# Fitting a helical minibinder to an arginine-rich site on ENN11_01665

A surface that mixes arginines, exposed backbone and hydrophobic patches poses a chemical problem: a binder must cover the nonpolar groups without stranding the charges beside them. The site on the archaeal UPF0235 protein ENN11_01665 was such a surface, and its partner was a 75-residue minibinder. All structures and binding effects were computed, not measured.

Target: MYSKAISETGDGVLIDVMVVPNSKETAMEWDPWRSRVRVKVRARPAKGKANEEVVEVFSSVGPSRIIRGHRSREKTVLIEASPDEVTSFLASYLQKS

Starting design: HNELSELERIFIRFIRDARQEIRNAERLLEQVLASGEASAEEIQDIIDHLEDAKQNLRDLYEENPELGRWVEENQ

Predicted complex (target, then binder):
Amino acid sequence: MYSKAISETGDGVLIDVMVVPNSKETAMEWDPWRSRVRVKVRARPAKGKANEEVVEVFSSVGPSRIIRGHRSREKTVLIEASPDEVTSFLASYLQKS
Amino acid sequence: HNELSELERIFIRFIRDARQEIRNAERLLEQVLASGEASAEEIQDIIDHLEDAKQNLRDLYEENPELGRWVEENQ
Repeated sequence: MYSKAISETGDGVLIDVMVVPNSKETAMEWDPWRSRVRVKVRARPAKGKANEEVVEVFSSVGPSRIIRGHRSREKTVLIEASPDEVTSFLASYLQKS
Repeated sequence: HNELSELERIFIRFIRDARQEIRNAERLLEQVLASGEASAEEIQDIIDHLEDAKQNLRDLYEENPELGRWVEENQ
């Protein structure tokens, strides 16, 4: 399911996301149409604040940065962690509903 | 300068993917508008995706125009 959003690289794992700003809570959902993890963040969509929050969310797994989509809701995050660590992180988020 | 780093290869892949996503979304939009069967919400979702993909492509070309030209020459 969300494995379609995940790719391995030599530097870590890429995860394709769709960012939803102005949310009441931090949450994740699967978007099957886009094949992306929908990441809800509290930040407003202005001046990189949503980007900072997205990076912060994934930084709990490993050093993270956005490498595609800085000005788009459809982004790719590079996470310096193993695929198993990223998969476990996503499962914990998606299981908490 | 003919050897590309892994990140440069990923960057080129992103350009090619965004171009393909734009073509696919434009084709899909044309099909659903012609059929008249899609809801307004479904049409808007396609439009939103198309605009996101176009923005990503613009950003990729702005960040590294030399690699963008390479992709166009080696399509």

The binder's first helix lay across target strands, while its second faced the target's Trp33 and Arg71 to Glu74. Each variant was made from, and compared with, the incumbent, the best design so far.

## The first helix and the target's strands

Replacing Glu6 with Arg and Phe14 with Leu was predicted to weaken binding, so the starting design stayed. Glu6 had hydrogen-bonded to the target's Gly10 backbone, and Phe14 had rested against target Ile67, Arg68 and Thr76. The variant could not be placed reliably, leaving unclear which replacement mattered.

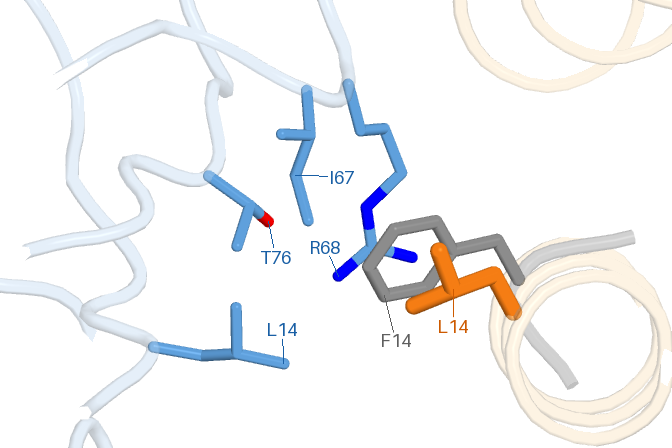
Phe14 to Leu, overlaid on the earlier pose, with the old side chain gray, the new one orange, and target Leu14, Ile67, Arg68 and Thr76 blue. Here and below, any dashes link polar atoms that lie close in one sampled model; the text counts only contacts that most of the models share.

For Ile10 to Asn with Asp45 to Gly, the predicted effect was strongly negative, and no dependable pose emerged. Ile10 had covered target Thr9 and Leu14, whereas Asp45 only grazed target Trp33 and Arg34. An amide probably suited that largely nonpolar patch poorly, and glycine may also have loosened the second helix.

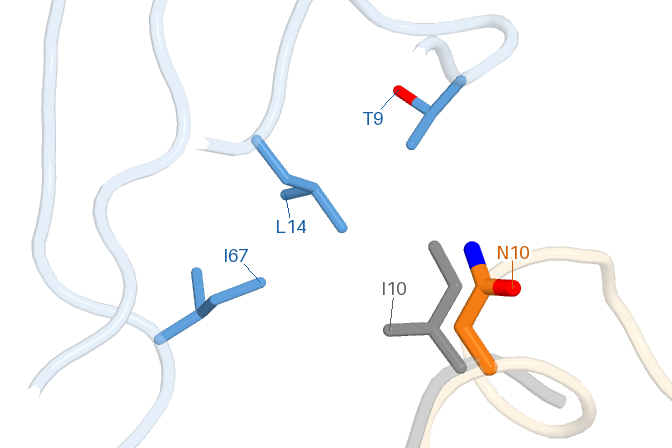
Ile10 to Asn, overlaid on the earlier pose, with target Thr9, Leu14 and Ile67.

The variant carrying Phe14 to Ala and Asp17 to Gly was expected to be a much weaker binder, and its placement was also uncertain. Asp17 had only brushed target Arg68. Removing the ring that covered target Ile67 seemed the likelier cause, although glycine within a helix carries its own cost.

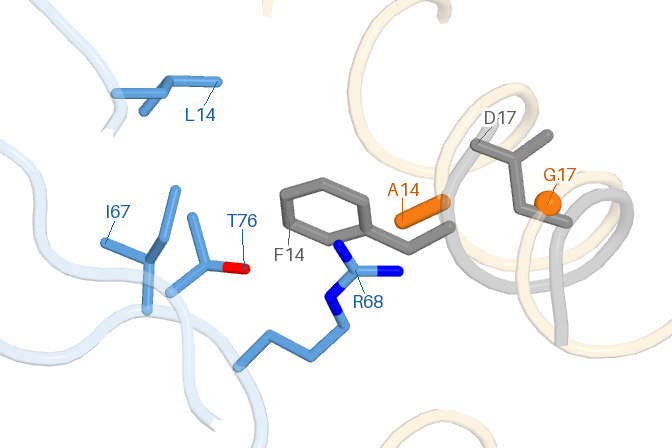
Phe14 to Ala and Asp17 to Gly, overlaid on the earlier pose, with target Leu14, Ile67, Arg68 and Thr76.

## The second helix near target Arg34 and Arg73

Asp45 to Glu with Leu60 to Gln was predicted to strengthen binding greatly, and this variant became the incumbent. The longer Glu45 formed a salt bridge with target Arg34. Position 60 stayed at the fringe of target Arg68, where a polar side chain may have been more comfortable, while binder Asp59 lost its hydrogen bond to the target's Arg71 backbone. Neither replacement could be credited alone.

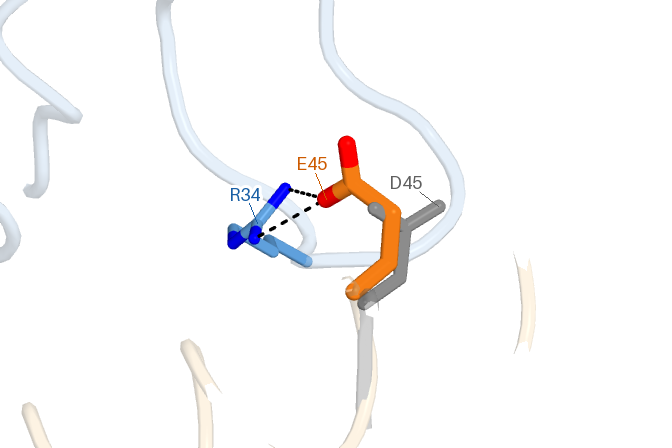
Asp45 to Glu beside target Arg34.

Asp48 to Trp with Gln55 to Leu left predicted binding about unchanged and was not kept. Trp48 leaned on target Arg73, which the aspartate had only skimmed in this incumbent, and Leu55 added target Ser72 to the existing contact with Arg71. Extra nonpolar surface apparently offered little along this polar stretch.

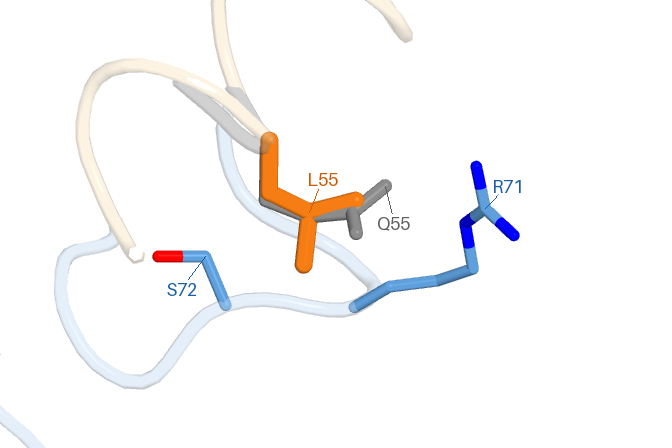
Gln55 to Leu with target Arg71 and Ser72.

With Phe11 to Tyr and Glu45 to Asp, the predicted effect was positive, and both were carried forward. Tyr11 lightly touched target Arg65 as well as Ile67, which Phe11 had grazed. The restored Asp45 traded the salt bridge for contact with target Trp33 and a backbone hydrogen bond with Arg34, and binder Asp48 settled against target Arg73. Glutamate at 45 was thus dispensable, hinting that Gln60 had contributed earlier.

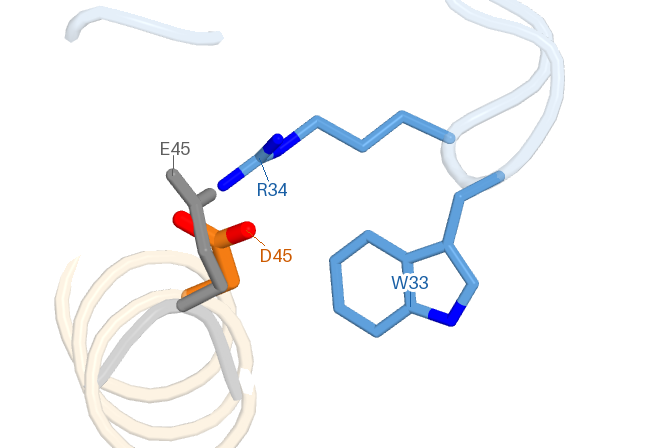
Glu45 to Asp with target Trp33 and Arg34.

## Around the target's Arg71 loop

Gln31 to Glu together with Arg58 to Glu was predicted to weaken binding greatly and was dropped. Position 31 had no persistent target contact before or after, and Glu58 gained only a glancing approach to target Arg71. The contacts did not explain the loss.

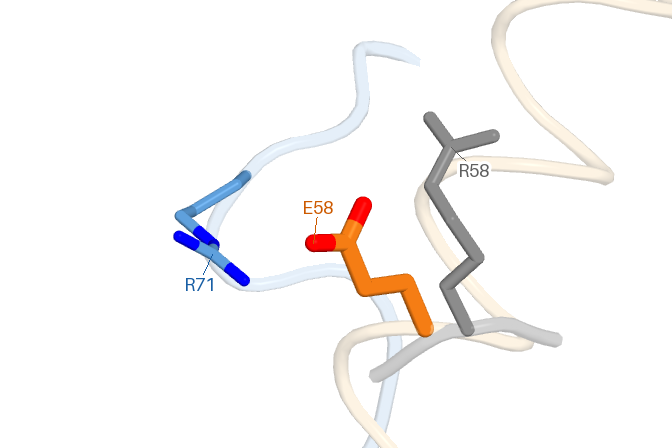
Arg58 to Glu near target Arg71.

Pairing Arg58 to Glu with Asp59 to Glu had an essentially neutral predicted effect, so the incumbent stood. Glu59 exchanged the salt bridge to target Arg71 for close contact with Gly69, His70 and Arg71, hydrogen-bonding to their backbone and to the histidine. Binder Asp52 lost a backbone hydrogen bond with target Ser72. Glu58 again just grazed target Arg71, and its tolerance here cast suspicion on Glu31 in the preceding variant.

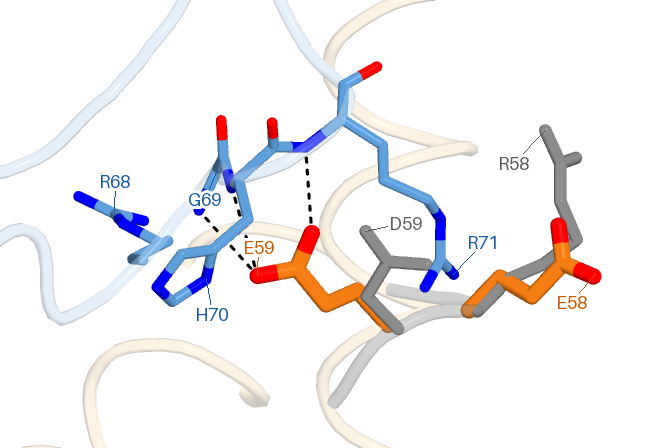
Asp59 to Glu and Arg58 to Glu with target Arg68, Gly69, His70 and Arg71.

Asp59 to Gln with Gln60 to Ile gave a variant expected to be a far weaker binder. Gln59 hydrogen-bonded to target His70 and the Arg71 backbone, but the salt bridge disappeared, as did the bond between binder Asp52 and target Ser72. Position 60 remained marginal, near target Arg68. Lost charge beside a basic loop, a poorly buried isoleucine, or both could have been responsible.

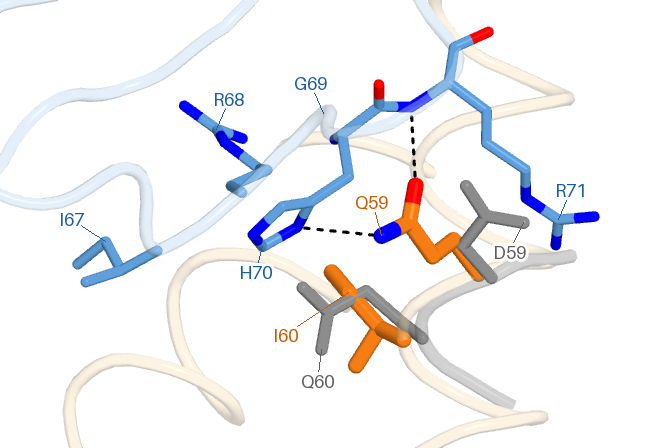
Asp59 to Gln and Gln60 to Ile with target Ile67, Arg68, Gly69, His70 and Arg71.

## The middle of the interface and its flanks

The predicted effect of Tyr11 to Ile with Arg13 to Val was negative. Tyr11 had brushed target Arg65 and Ile67, and Arg13 target Leu14; neither shorter replacement kept a lasting contact. Those light touches may have mattered, or the beta-branched side chains may have suited the helix less well.

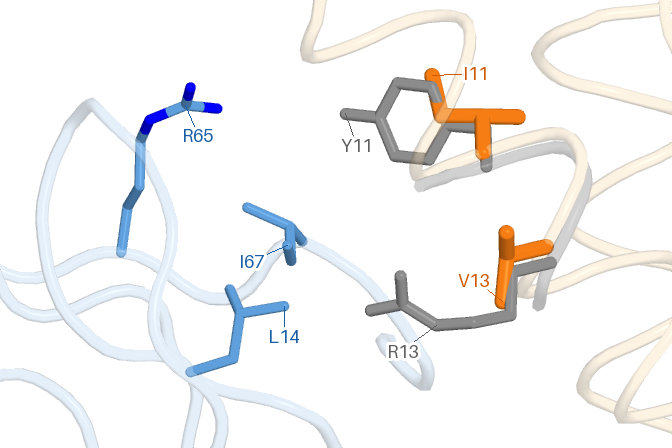
Tyr11 to Ile and Arg13 to Val with target Leu14, Arg65 and Ile67.

Glu6 to Asn with Asp52 to Gln was predicted to weaken binding sharply, and the complex could not be modelled with confidence. Both acids had sat near like charges, target Asp11 and Glu74 respectively. However, Glu6 had also bonded to the target's Gly10 backbone, and Asp52 had combined a salt bridge to target Arg73 with backbone hydrogen bonds at Ser72 and Arg73. Those interactions probably outweighed any repulsion.

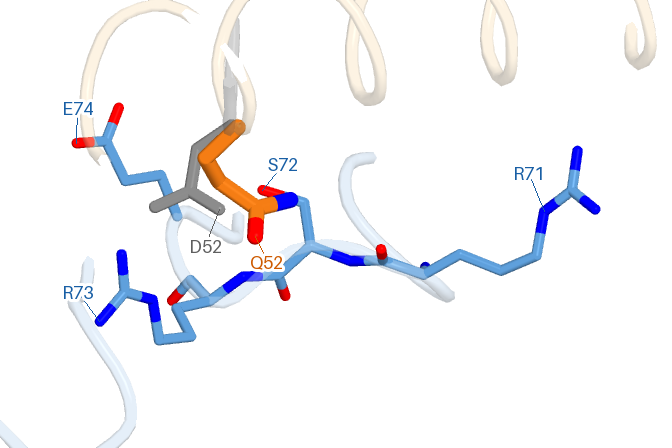
Asp52 to Gln, overlaid on the earlier pose, with target Arg71, Ser72, Arg73 and Glu74.

For Ile10 to Val with Phe14 to Leu, the predicted effect was strongly negative. Val10 still met target Thr9 and Leu14. The binder's Leu14 kept target Ile67 and Arg68, adding a backbone hydrogen bond with the latter, but lost Thr76. Contacts shifted elsewhere, and even a new salt bridge from binder Glu21 to target Arg36 did not compensate. The smaller side chains presumably filled the hydrophobic patch less completely.

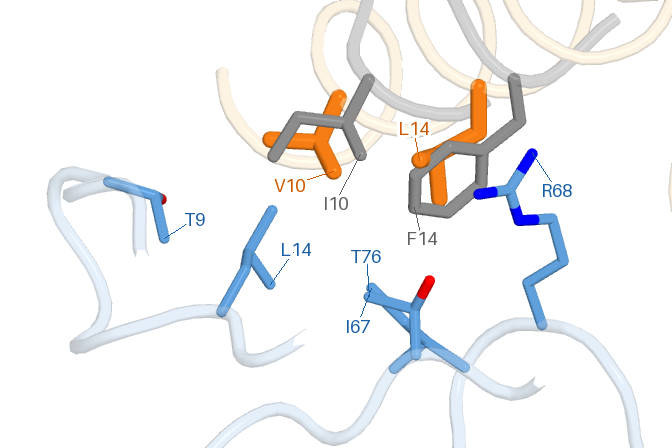
Phe14 to Leu and Ile10 to Val with target Thr9, Leu14, Ile67, Arg68 and Thr76.

## The target's loops and the binder's periphery

Leu4 to Phe with Asp59 to Glu was expected to give a stronger binder and became the incumbent. Position 4 made no steady target contact in either form. Glu59 gave up the salt bridge to target Arg71, lay against Gly69, and hydrogen-bonded to His70 and the backbone of Gly69 and His70. Binder Leu28 reached target Trp33 and binder Asp48 gained a backbone hydrogen bond with target Arg73, while contacts from Glu6 to target Thr9 and Asp52 to target Ser72 lapsed. Glutamate's reach plausibly helped, but its earlier pairing had been neutral, so Phe4 may have contributed here or Glu58 offset a gain there.

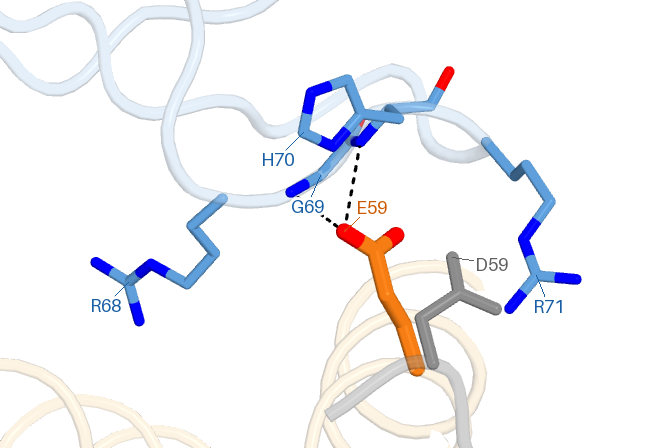
Asp59 to Glu with target Arg68, Gly69, His70 and Arg71.

Lys54 to Gln with Arg58 to Glu made no appreciable difference to predicted binding and was set aside. Position 54 stayed off the target, and Glu58 merely approached target Arg71. Binder Glu6 regained target Thr9 while binder Leu28 left target Trp33, possibly an even trade.

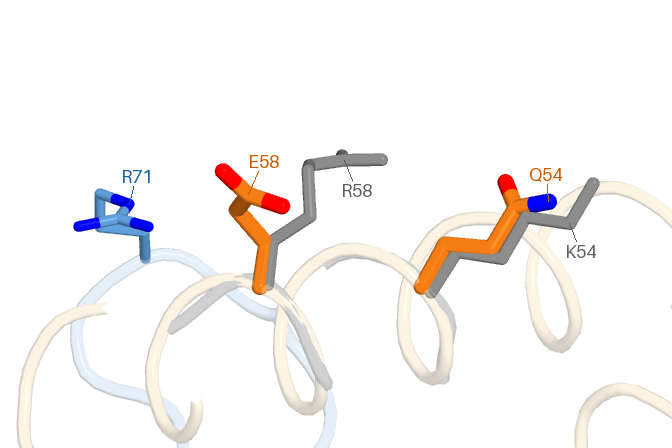
Arg58 to Glu and Lys54 to Gln with target Arg71.

The variant with Glu8 to Gln and Asn64 to His was expected to bind about as well as the incumbent, which was retained. Neither position engaged the target before or after. An added hydrogen bond from binder Glu59 to the target's Arg71 backbone brought no evident benefit.

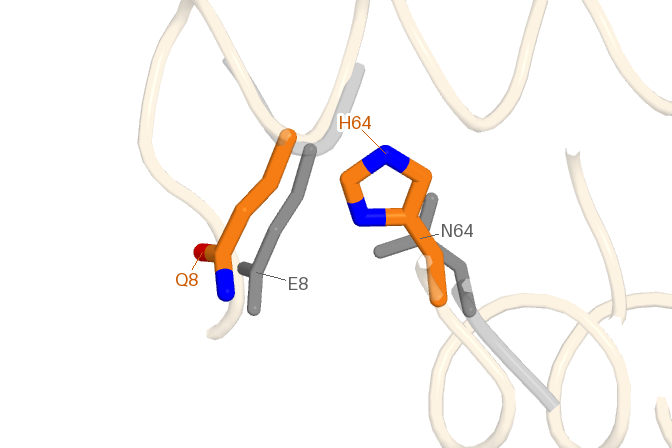
Glu8 to Gln and Asn64 to His, with no target residue close enough to draw.

Glu59 to Gln with Glu62 to Asp was predicted to weaken binding greatly. Gln59 kept only faint contact with target Gly69, His70 and Arg71, and the shorter Asp62 lost the salt bridge to Arg71. Binder Asp48 also lost its backbone bond with target Arg73, and binder Gln55 its contact with target Ser72. Both charge and reach seemed to matter, although their effects were not separated.

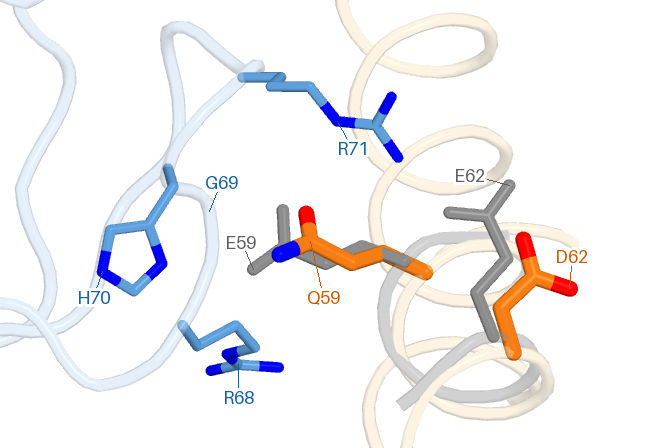
Glu59 to Gln and Glu62 to Asp with target Arg68, Gly69, His70 and Arg71.

Glu6 to Tyr with Asp48 to Tyr had a large negative predicted effect. Tyr6 rested on target Thr9 but lacked the hydrogen bond to Gly10. Tyr48 lost all of the aspartate's hold on target Arg73, including a salt bridge, and binder Leu28 and His49 parted from target Trp33. Since tryptophan had been tolerated at 48 in an earlier incumbent, bulk or lost charge there seemed an incomplete explanation.

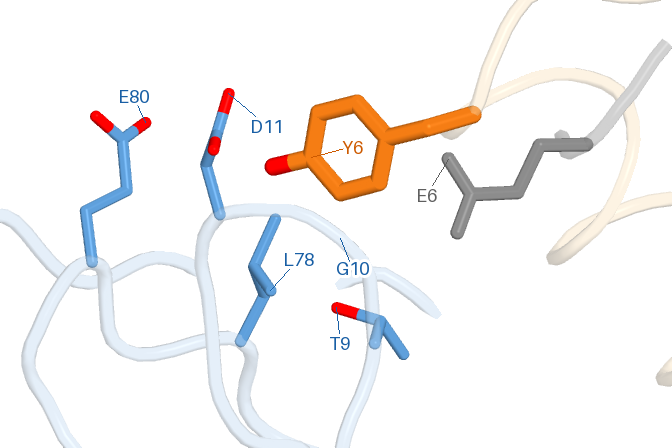
Glu6 to Tyr with target Thr9, Gly10, Asp11, Leu78 and Glu80.

## The whole interface

The best design carried Leu4 to Phe, Phe11 to Tyr, Asp59 to Glu and Leu60 to Gln. It was expected to be a much stronger binder than the starting design, and its interface was modelled with confidence.

Final design: HNEFSELERIYIRFIRDARQEIRNAERLLEQVLASGEASAEEIQDIIDHLEDAKQNLREQYEENPELGRWVEENQ

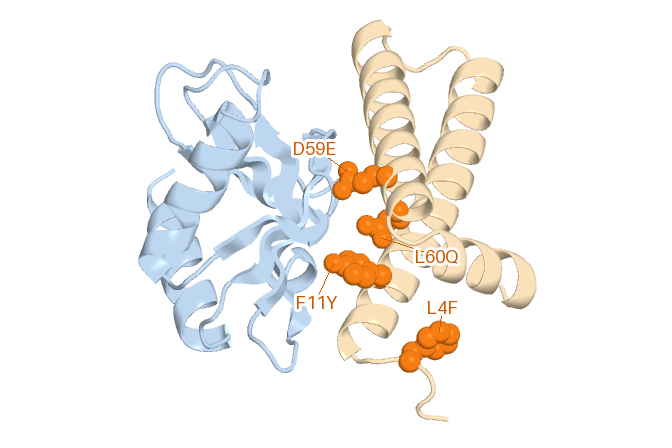
The final complex, with the target pale blue, the binder pale orange and side chains that differ from the start as orange spheres.

On the first helix, the predictions favored full-sized hydrophobic side chains: Ile10 over target Thr9 and Leu14, and Phe14 over target Ile67, Arg68 and Thr76. Glu6 bonded to the target's Gly10 backbone alongside them, while binder Leu28, Asp45, Ile46 and His49 gathered around target Trp33.

On the second helix, they favored acids of suitable reach: Asp45 for target Arg34, Asp48 and Asp52 for target Arg73, Glu59 for target Gly69 and His70, and Glu62 for target Arg71. Binder His49 and Asn56 supplied hydrogen bonds around target Ser72 and Glu74.

Because replacements came in pairs, these preferences remained inferences. The predictions argued against shrinking positions 10 and 14, removing the acids at 6, 52 or 59, shortening Glu62, or putting glycine into the helices.